Engineer: The target is the MADF domain-containing protein from Coccinellidae (ladybird beetles).
Target sequence: MELNGKQVLVLIDLYQERRLLWDSSDSQHKLKNQRHDSLTEIAVSFEVDKNEIERKWKNFTSHFWREKKKEAETKRTWSGADEPYVSKWFAYQPINFLGDKNKPSKTQDSTKRK
Starting antibody Fv, heavy chain (HC) and light chain (LC), each numbered sequentially: VH: QVQLQESGAELVRPGASVKLSCKASGYTSRVYSFNWVKQRPGQGLEWIGNINLLLDTINYNQKFKDKATLTVDKSSNTAYIQLSSPTSEDSAVYYCTRLHRARLYWGQGTTLTVSA VL: DIQLTQSPALMSASPGEKVTMTCSASSSVDTIYWYQQKPRSSPKPWIYLISKLSSGVPARFSGSGSGTSYSLTISSMEAEDAATYYCQQFNSLPRTFGGGTKLELK

In silico complex, binder last:
Amino acid sequence: MELNGKQVLVLIDLYQERRLLWDSSDSQHKLKNQRHDSLTEIAVSFEVDKNEIERKWKNFTSHFWREKKKEAETKRTWSGADEPYVSKWFAYQPINFLGDKNKPSKTQDSTKRK
Amino acid sequence: QVQLQESGAELVRPGASVKLSCKASGYTSRVYSFNWVKQRPGQGLEWIGNINLLLDTINYNQKFKDKATLTVDKSSNTAYIQLSSPTSEDSAVYYCTRLHRARLYWGQGTTLTVSA
Amino acid sequence: DIQLTQSPALMSASPGEKVTMTCSASSSVDTIYWYQQKPRSSPKPWIYLISKLSSGVPARFSGSGSGTSYSLTISSMEAEDAATYYCQQFNSLPRTFGGGTKLELK
């Protein structure tokens, strides 16, 4: 399954809405049936196999953590002549909730979902 | 709720191409996909194919690949199925279905009758 | 192609009886959807994602299963439940339906 930029952002949004899939502090994070149902909901919306969705997500999370590491390392060793590393990956900010997993719940209290 | 407005019943001669339409209305979120389903009188349901608007793909059941052509007009949220060279085997109710957030919404169906 | 086999093809139940019908897949699937169809009407979404009831579906209906074996259960038959029920899989292309279970009021 190949995704263009808009499709990648849609997939990220669908994952973000389902905190149990990415937040290890979520009470349902380790519940196999709840994870299965949530992943299947995403896969049905894309009309593809759940395993294809999981494979794409693993690739996105690996990419995110590589970019996050680059950012953190240049922040520690940055000299005044150059700017610190800023990711050029278009999905870096949309997926950044992975790096700040204890905070994203603040905006969801105002949503009608859940 | 999502409302699907399908074209009206069709009576066609054998061999005359026919195009059925399905317009989604009353829906403010993105259309994820349109599916088409065939049901002959007294028979079960057959999936013909879909247009996946998230992936920009068109998928056909192999049985219908040489019979049906699926298209969509994104600006009007209208899906179409064109049936080539209809025969009596194509006389059926054709349903349009639409996916949104893991839920499927069904139209009331369009009856196609291929005359002798 | 994943084939879905519904059993039984035809069944009857009296008011108040528990009804269970099955949908068996030729290989493992992630989910099953169920539809109710009455004569001269379109199929209506009934159960989605194995066990979630569609809007307006009475609580006496339930869905369960995993892997290759799925079921729809009516805890207490009502006259309005007489219909044909279809299952559908979304695991692979082509999407496929079961052959249906016709449920009649005894």
């Amino acid at each position: 399954m190949e995704l263009n930029g808009k499709q990648v952002l849609v997939l990220i949004d669908l994952y973000q809405e389902r905190r149990l899939l990415w937040d290890s502090s979520d009470s349902q994070h380790k519940l196999k049936n709840q994870r299965h149902d949530s992943l299947t909901e995403i896969a049905v919306s894309f009309e593809v196999d759940k395993n294809e969705i999981e494979r794409k997500w693993k690739n996105f999370t690996s990419h995110f953590w590589r970019e996050k590491k680059k950012e953190a390392e240049t922040k520690r060793t940055w000299s005044g002549a150059d700017e610190p590393y800023v990711s050029k990956w278009f999905a870096y900010q949309p997926i950044n909730f992975l790096g700040d997993k204890n905070k994203p719940s603040k905006t969801q209290d105002s949503t009608k979902r859940k | 709720q999502v409302q699907l407005q399908e074209s009206g019943a069709e009576l066609v001669r054998p061999g005359a191409s026919v195009k059925l339409s399905c317009k989604a209305s009353g829906y403010t979120s993105r259309v994820y996909s349109f599916n088409w389903v065939k049901q002959r009188p007294g028979q079960g349901l057959e999936w013909i194919g879909n247009i996946n608007l998230l992936l920009d793909t068109i998928n056909y059941n192999q049985k219908f690949k040489d019979k049906a052509t699926l298209t969509v007009d994104k600006s009007s949220n209208t899906a179409y199925i064109q049936l080539s060279s209809p025969t009596s085997e194509d006389s059926a109710v054709y349903y349009c279905t639409r996916l949104h957030r893991a839920r499927l919404y069904w139209g009331q169906g369009t009856t196609l009758t291929v005359s002798a | 192609d994943i084939q879905l086999t519904q059993s039984p093809a035809l069944m009857s139940a009296s008011p108040g009886e528990k009804v269970t019908m099955t949908c068996s897949a030729s290989s493992s699937v992630d989910t099953i959807y169920w539809y109710q169809q009455k004569p001269r009407s379109s199929p209506k979404p009934w159960i989605y994602l194995i066990s979630k009831l569609s809007s307006g579906v009475p609580a006496r209906f339930s869905g369960s299963g995993s892997g290759t074996s799925y079921s729809l259960t009516i805890s207490s038959m009502e006259a309005e439940d007489a219909a044909t029920y279809y299952c559908q899989q979304f695991n692979s292309l082509p999407r496929t339906f079961g052959g249906g279970t016709k449920l009649e009021l005894k």

Analyst: Every structure and binding outcome we discuss comes from a structure prediction model; no assay has measured any of them.

Engineer: The first step makes one mutation, HC Y32N in CDR-H1. Is the variant worth synthesizing if my goal is tighter binding?

Analyst: Probably not; predicted binding looks unchanged, so the starting design stays the current lead. HC Tyr32 has only loose contact with target Leu14 and Ser45, and Asn32 has no lasting contact at all. Presumably little depends on this side chain.

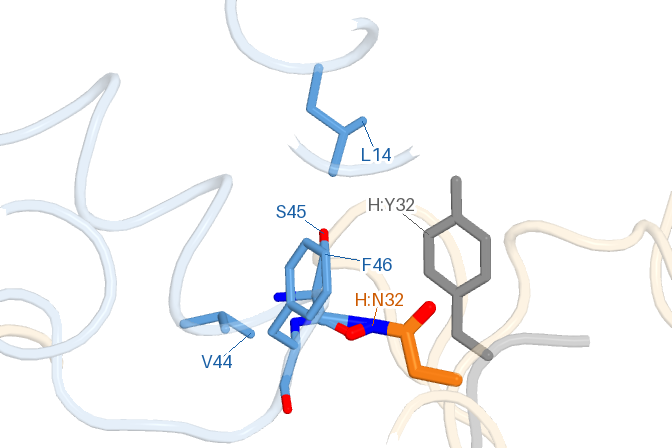
HC Y32N near target Leu14, Val44, Ser45 and Phe46, with the old side chain gray, the new one orange and the target blue. Each close-up shows one of several predicted models, with close polar atoms joined by dashes; the text follows the consensus of the predictions, so the two can differ.

Engineer: The next step pairs HC N50K in CDR-H2 with LC F90M in CDR-L3. Is binding preserved, improved, or reduced?

Analyst: Preserved, by prediction, and the current lead stands. HC Asn50 hydrogen-bonds to target Glu47; Lys50 replaces that with a salt bridge and packing against the same residue, as opposite charges allow. Meanwhile LC Met90 holds target Val44 more loosely than Phe90 does. A small gain and a small loss may be cancelling, but the pair can't be separated.

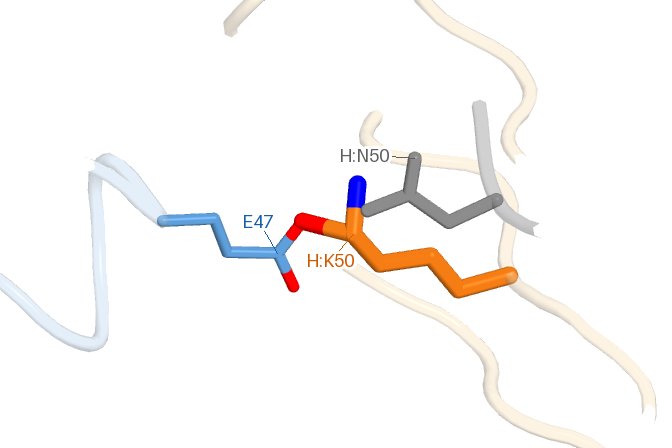
HC N50K beside target Glu47.

Engineer: Now HC S33R in CDR-H1 with HC A102H in CDR-H3. Does this variant show enhanced affinity over the current lead?

Analyst: No, it is predicted to be diminished, and neither mutation is kept. On paper both add contacts: Arg33 hydrogen-bonds to target Ser45, where Ser33 has no steady partner, and His102 keeps Ala102's packing against Glu41 while adding Val44. The contacts don't explain the loss, and nothing here says which mutation causes it.

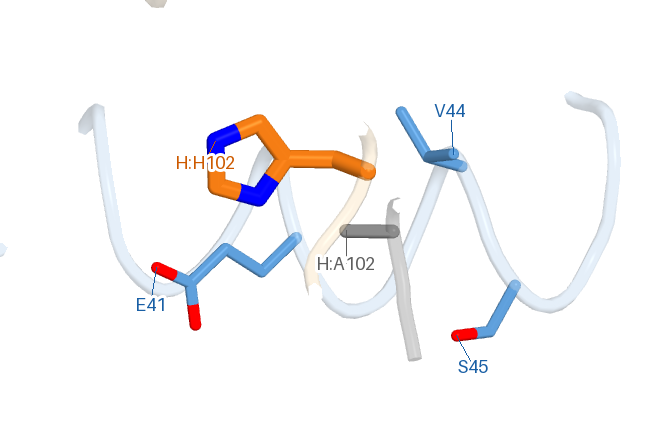
HC A102H near target Glu41, Val44 and Ser45.

Engineer: This step combines HC L54F in CDR-H2 with LC Y33R in CDR-L1. Does it improve binding to the target?

Analyst: No, the model expects it to make binding worse, so the current lead is unchanged. HC Phe54 keeps Leu54's packing against target Val10 and Phe46, and adds packing and a backbone hydrogen bond to Gln7. LC residue 33 only brushes Val44, before and after. A charged arginine beside nonpolar valine may be unfavorable, but that is an inference from a joint change.

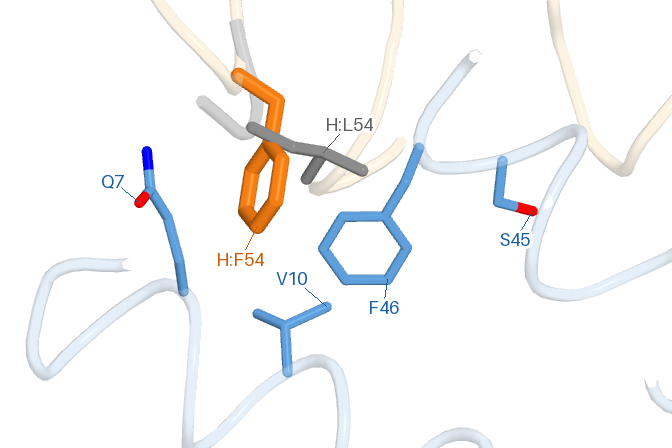
HC L54F near target Gln7, Val10, Ser45 and Phe46.

Engineer: Next are HC S33A and HC N35K, both in CDR-H1, with LC T31D in CDR-L1. Worth synthesizing for tighter binding?

Analyst: Probably not; computed binding is about the same, and none of the three is carried forward. HC residue 33 has no steady contact either way. HC Lys35 gains a salt bridge to target Glu47, and HC Arg101 gains one to Glu41. LC Asp31 gives up Thr31's packing on Thr40 for a hydrogen bond to His36, but sits near Asp37. That like-charge repulsion may offset the gains.

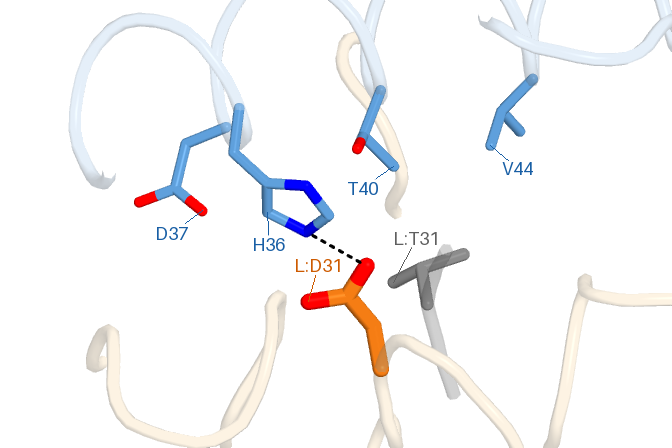
LC T31D near target His36, Asp37, Thr40 and Val44.

Engineer: Then HC N52Q in CDR-H2 with LC T31A in CDR-L1. Is binding preserved, improved, or reduced?

Analyst: Preserved, as far as the model can tell, so the current lead remains. HC Asn52 only grazes target Glu47; the longer Gln52 packs against it and hydrogen-bonds to the backbone of Ser45. LC Ala31 loses most of Thr31's hold on Thr40. Elsewhere, LC Asp30 and LC Arg95 gain salt bridges to Lys50 and Glu47, while HC Leu55 loses Phe46. The new contacts bring no predicted net benefit.

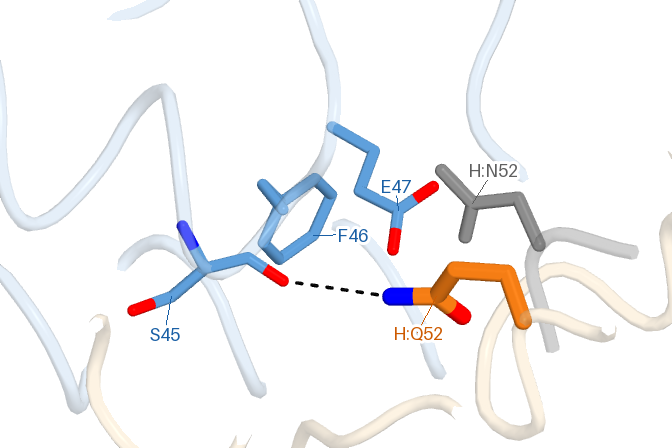
HC N52Q near target Ser45, Phe46 and Glu47.

Engineer: This step puts in three phenylalanines: HC S33F in CDR-H1, HC N52F in CDR-H2 and HC L99F in CDR-H3. Does it show enhanced affinity?

Analyst: No, predicted affinity falls by a large margin, and all three are dropped. Phe99 still packs against target Val44, but Phe33 only skims Val44, and Phe52 trades a light touch on Glu47 for one on Ser45. The binder shifts on the target, and HC Leu55 swaps Phe46 for Val10. Three bulky aromatic rings together are probably too much to fit, though the trio doesn't reveal which matters most.

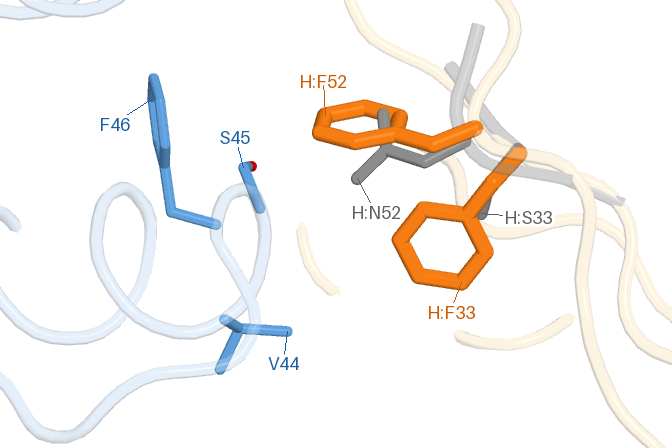
HC N52F and S33F near target Val44, Ser45 and Phe46, with the old binder laid onto the new pose.

Engineer: Now HC N35S in CDR-H1, HC L54F in CDR-H2 and HC L99K in CDR-H3. Does this improve binding?

Analyst: No, it's predicted to be roughly neutral, and the current lead stays put. Residue 35 makes no steady contact before or after. Phe54 gains Gln7 and Val48 but loses Val10. Lys99 leaves Val44 for Ser45 and Glu47, forming a salt bridge with the latter. HC Leu55 also loses Phe46, and HC Ala102 loses Glu41. The charge pairing may be paid for with lost packing.

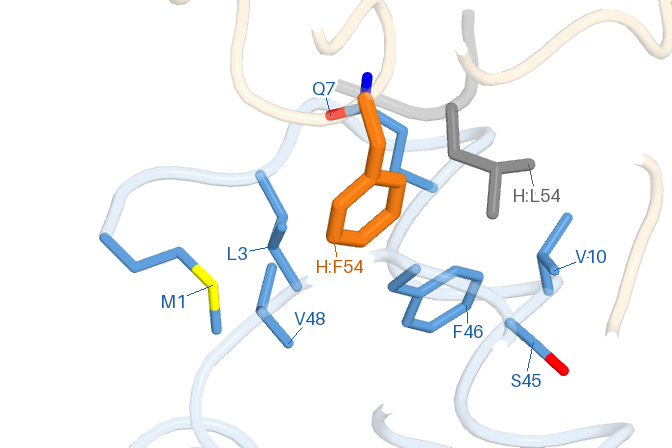
HC L54F near target Met1, Leu3, Gln7, Val10, Ser45, Phe46 and Val48.

Engineer: A single mutation next, HC R30W in CDR-H1. Is it worth synthesizing?

Analyst: Probably not; modelled binding looks unchanged, so Arg30 stays. Arg30 has no steady contact, whereas Trp30 packs against target Val10. That is a reasonable nonpolar pairing, but apparently not one that adds much.

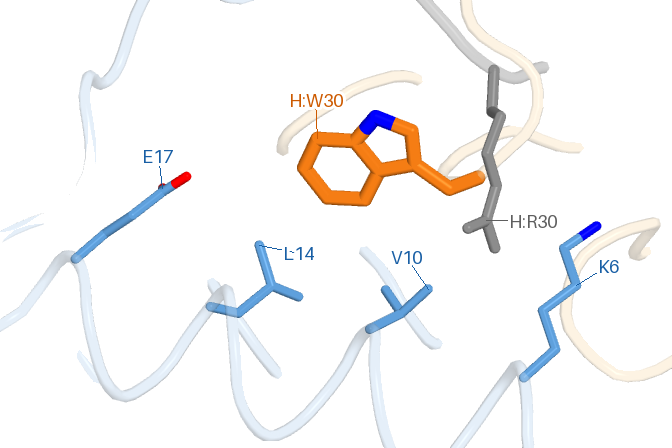
HC R30W near target Lys6, Val10, Leu14 and Glu17, with the old binder laid onto the new pose.

Engineer: Another single mutation: LC I50T in CDR-L2. Is binding preserved, improved, or reduced?

Analyst: Improved, according to the prediction, and I50T becomes part of the current lead. The contacts don't explain why: LC Ile50 makes only marginal contact with target His36, and Thr50 makes no steady contact. Because the mutation is alone, the predicted gain does belong to it.

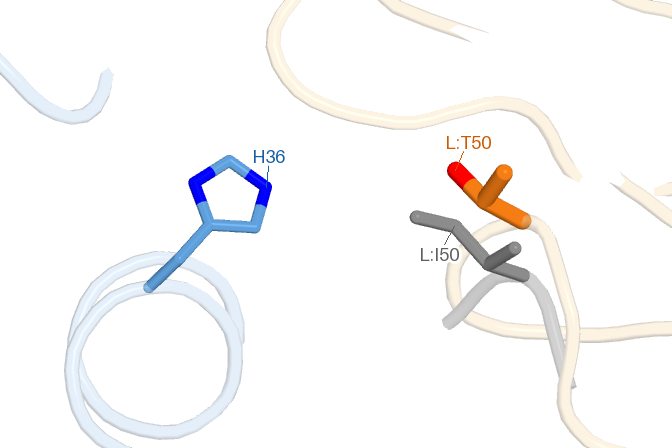
LC I50T near target His36.

Engineer: On that new lead, the step is HC N50Y in CDR-H2 with HC L99I and A102K in CDR-H3. Does it show enhanced affinity?

Analyst: No, it is predicted to be diminished, and the lead with LC I50T stands. Tyr50 packs against target Glu47 but loses Asn50's hydrogen bond to it. Ile99 keeps Val44 and adds Glu47; Lys102 still packs against Glu41 without forming a salt bridge. HC Arg101 even gains a backbone hydrogen bond to Ser45. The lost bond at Glu47 may matter, but three mutations share the result.

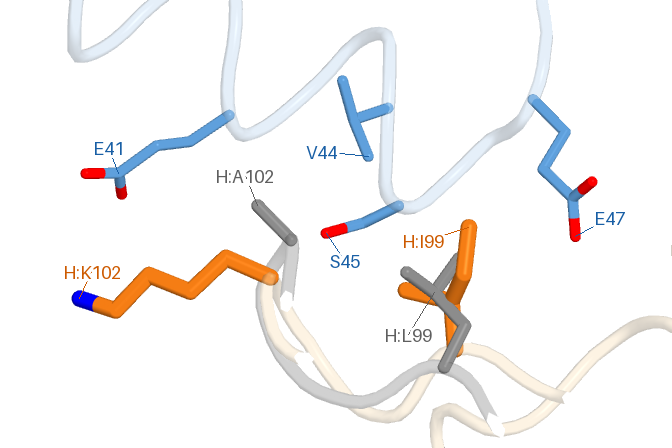
HC L99I and A102K near target Glu41, Val44, Ser45 and Glu47.

Engineer: Next, HC N52R in CDR-H2, HC R101N in CDR-H3 and LC F90M in CDR-L3. Does this improve binding?

Analyst: No, the model calls it roughly neutral, so nothing is carried forward. In the current lead, HC Asn52 hydrogen-bonds to target Glu47 and to the backbone of Ser45; Arg52 bonds to Glu47's backbone instead. Asn101 gives up Arg101's salt bridge to Glu17, but also its uneasy closeness to Arg18, so the charge effects may balance. LC Met90 still packs against Val44.

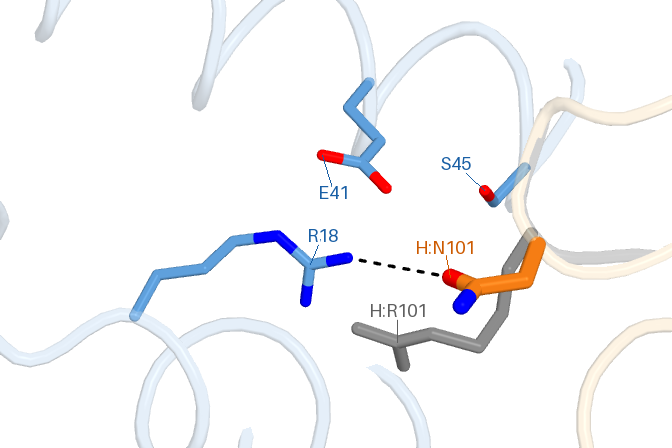
HC R101N near target Arg18, Glu41 and Ser45, with the old binder laid onto the new pose.

Engineer: This step has HC L53D in CDR-H2 and LC R95Y in CDR-L3. Worth synthesizing?

Analyst: Yes, likely worth it: predicted binding improves, and both mutations join LC I50T in the current lead. The direct contacts don't explain it. HC residue 53 has no steady contact either way, and LC Tyr95 only grazes target Glu47, losing Arg95's packing there and its hydrogen bond to Val44's backbone. Nearby, HC Leu54 gains Gln7 and HC Leu55 gains Glu47. Credit can't be divided between the two.

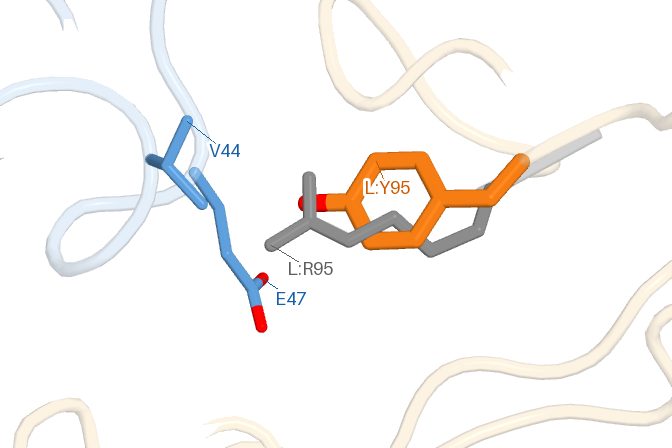
LC R95Y near target Val44 and Glu47.

Engineer: Now HC V31I in CDR-H1 with LC T31A in CDR-L1 and LC F90L in CDR-L3. Is binding preserved, improved, or reduced?

Analyst: Improved, by prediction, and all three enter the current lead. HC Val31 lightly contacts target Val10 and Ser45; the larger Ile31 packs against Val10 and Leu14, a nonpolar match that may contribute. LC Ala31 loosens the hold on Thr40, while LC Leu90 keeps Val44. HC Arg101 gains packing on Glu41 as LC Leu49 loses it. The three aren't tested separately.

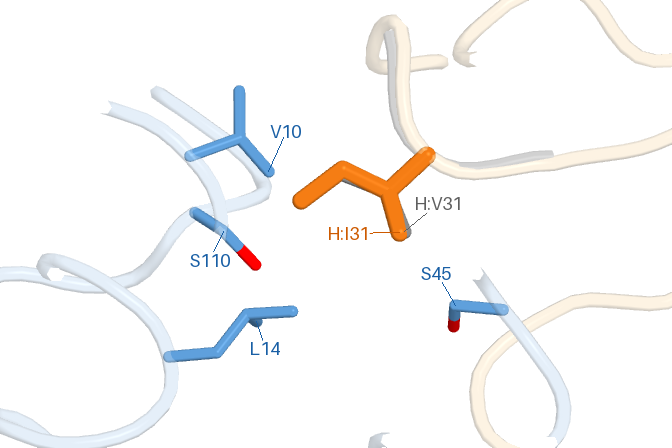
HC V31I near target Val10, Leu14, Ser45 and Ser110.

Engineer: Next, HC R30P in CDR-H1 with HC A102T in CDR-H3. Does it show enhanced affinity?

Analyst: No, predicted affinity drops sharply, and both are rejected. Pro30, like Arg30, has no steady contact. Thr102 keeps target Glu41 but loses Val44. The binder shifts, costing HC Asn52 its bond to Ser45's backbone and HC Asn59 its bond to Glu47; a new hydrogen bond from HC Ser33 to Glu47 doesn't compensate. Proline's rigidity may disturb the loop, but A102T could be responsible too.

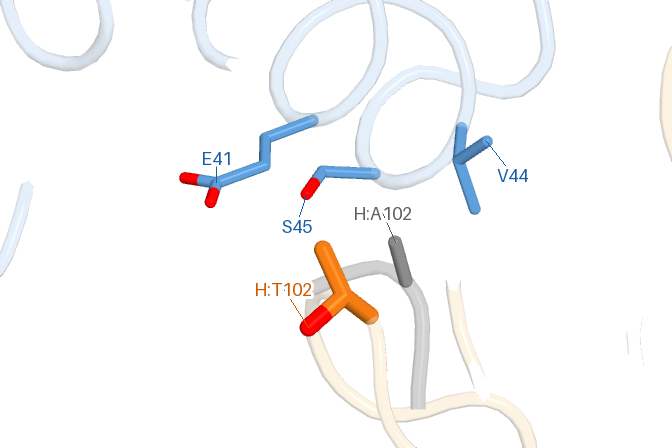
HC A102T near target Glu41, Val44 and Ser45.

Engineer: HC R30P again, now with LC S54A in CDR-L2 and LC L93F in CDR-L3. Does this improve binding?

Analyst: No, it is expected to make binding worse, so the current lead holds. Pro30 just reaches target Val10, LC residue 54 touches nothing steadily, and LC residue 93 only skims Glu47 before and after. The binder shifts again: HC Asn52 loses Ser45's backbone and its packing on Glu47, which plausibly hurts, while HC Ser33 gains a hydrogen bond to Glu47.

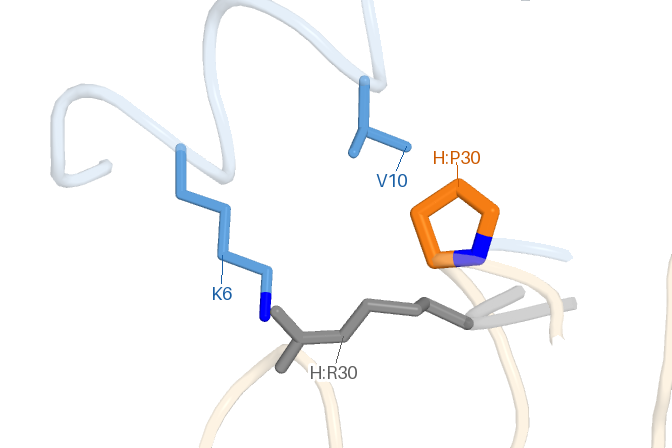
HC R30P near target Lys6 and Val10.

Engineer: And HC R30P with LC L93F, leaving LC Ser54 alone. Is that worth synthesizing?

Analyst: No, it probably binds worse, on the model's estimate, and neither is kept. Reverting S54A therefore doesn't rescue the combination. Neither mutated residue gains a steady contact. HC Leu55 trades target Glu47 for Gln7, and HC Arg101 loses its packing on Glu41. Weaker contact around these acidic residues may contribute, but R30P and L93F remain unseparated.

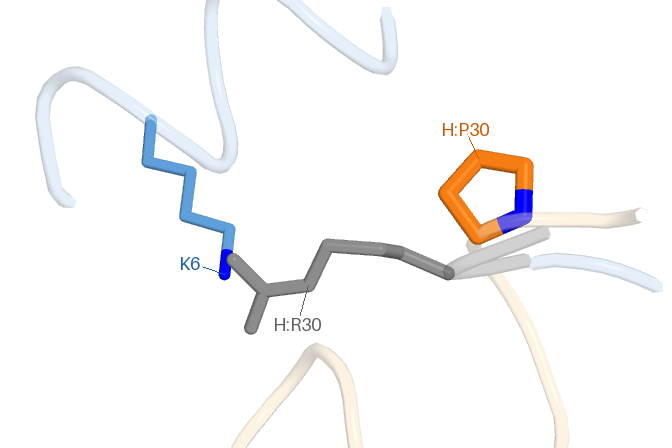
HC R30P near target Lys6.

Engineer: So which design finishes best?

Analyst: The current lead from the V31I step, carrying HC V31I and L53D with LC T31A, I50T, F90L and R95Y. Its predicted binding is far better than the start's.
Final design: VH: QVQLQESGAELVRPGASVKLSCKASGYTSRIYSFNWVKQRPGQGLEWIGNINDLLDTINYNQKFKDKATLTVDKSSNTAYIQLSSPTSEDSAVYYCTRLHRARLYWGQGTTLTVSA VL: DIQLTQSPALMSASPGEKVTMTCSASSSVDAIYWYQQKPRSSPKPWIYLTSKLSSGVPARFSGSGSGTSYSLTISSMEAEDAATYYCQQLNSLPYTFGGGTKLELK

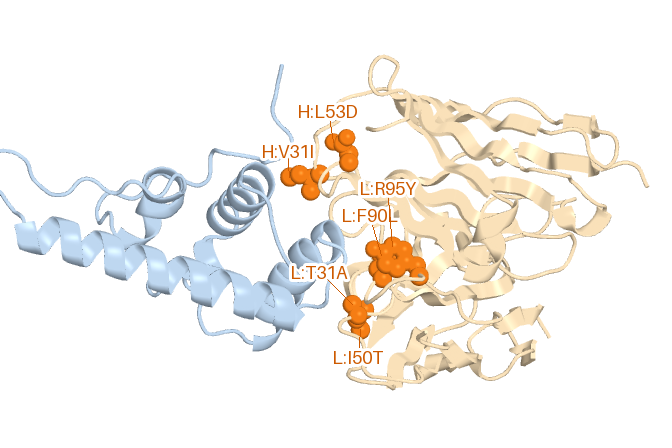
The whole final complex, target pale blue and binder pale orange, with side chains that differ from the start as orange spheres.

Engineer: What does this target want from a binder?

Analyst: The predictions favor nonpolar side chains over its greasy patches: HC Ile31 on target Val10 and Leu14, HC Leu54 and Leu55 around Phe46, and HC Leu99 with LC Leu90 on Val44. Larger isn't reliably better: L54F is neutral in one combination and worse in another, and L99F appears only in the badly failing trio.

Around target Glu47, they favor polar partners such as HC Asn50, Asn52 and Asn59. Lysine at 50, and glutamine or arginine at 52, appear in neutral combinations; tyrosine at 50 and phenylalanine at 52 appear in losing ones. Charge complementarity also features in HC Arg101 with Glu17 and LC Lys52 with Asp37, though R101N sits in a neutral combination and Lys52 is never varied.

Small HC Ala102 looks worth keeping, since histidine, lysine and threonine there all come with losses, always alongside other mutations. With the same caution, avoid proline at HC 30, present in three losing combinations. Finally, contacts aren't everything: LC I50T is predicted to help on its own without gaining any, while several contact-adding mutations bring no predicted benefit.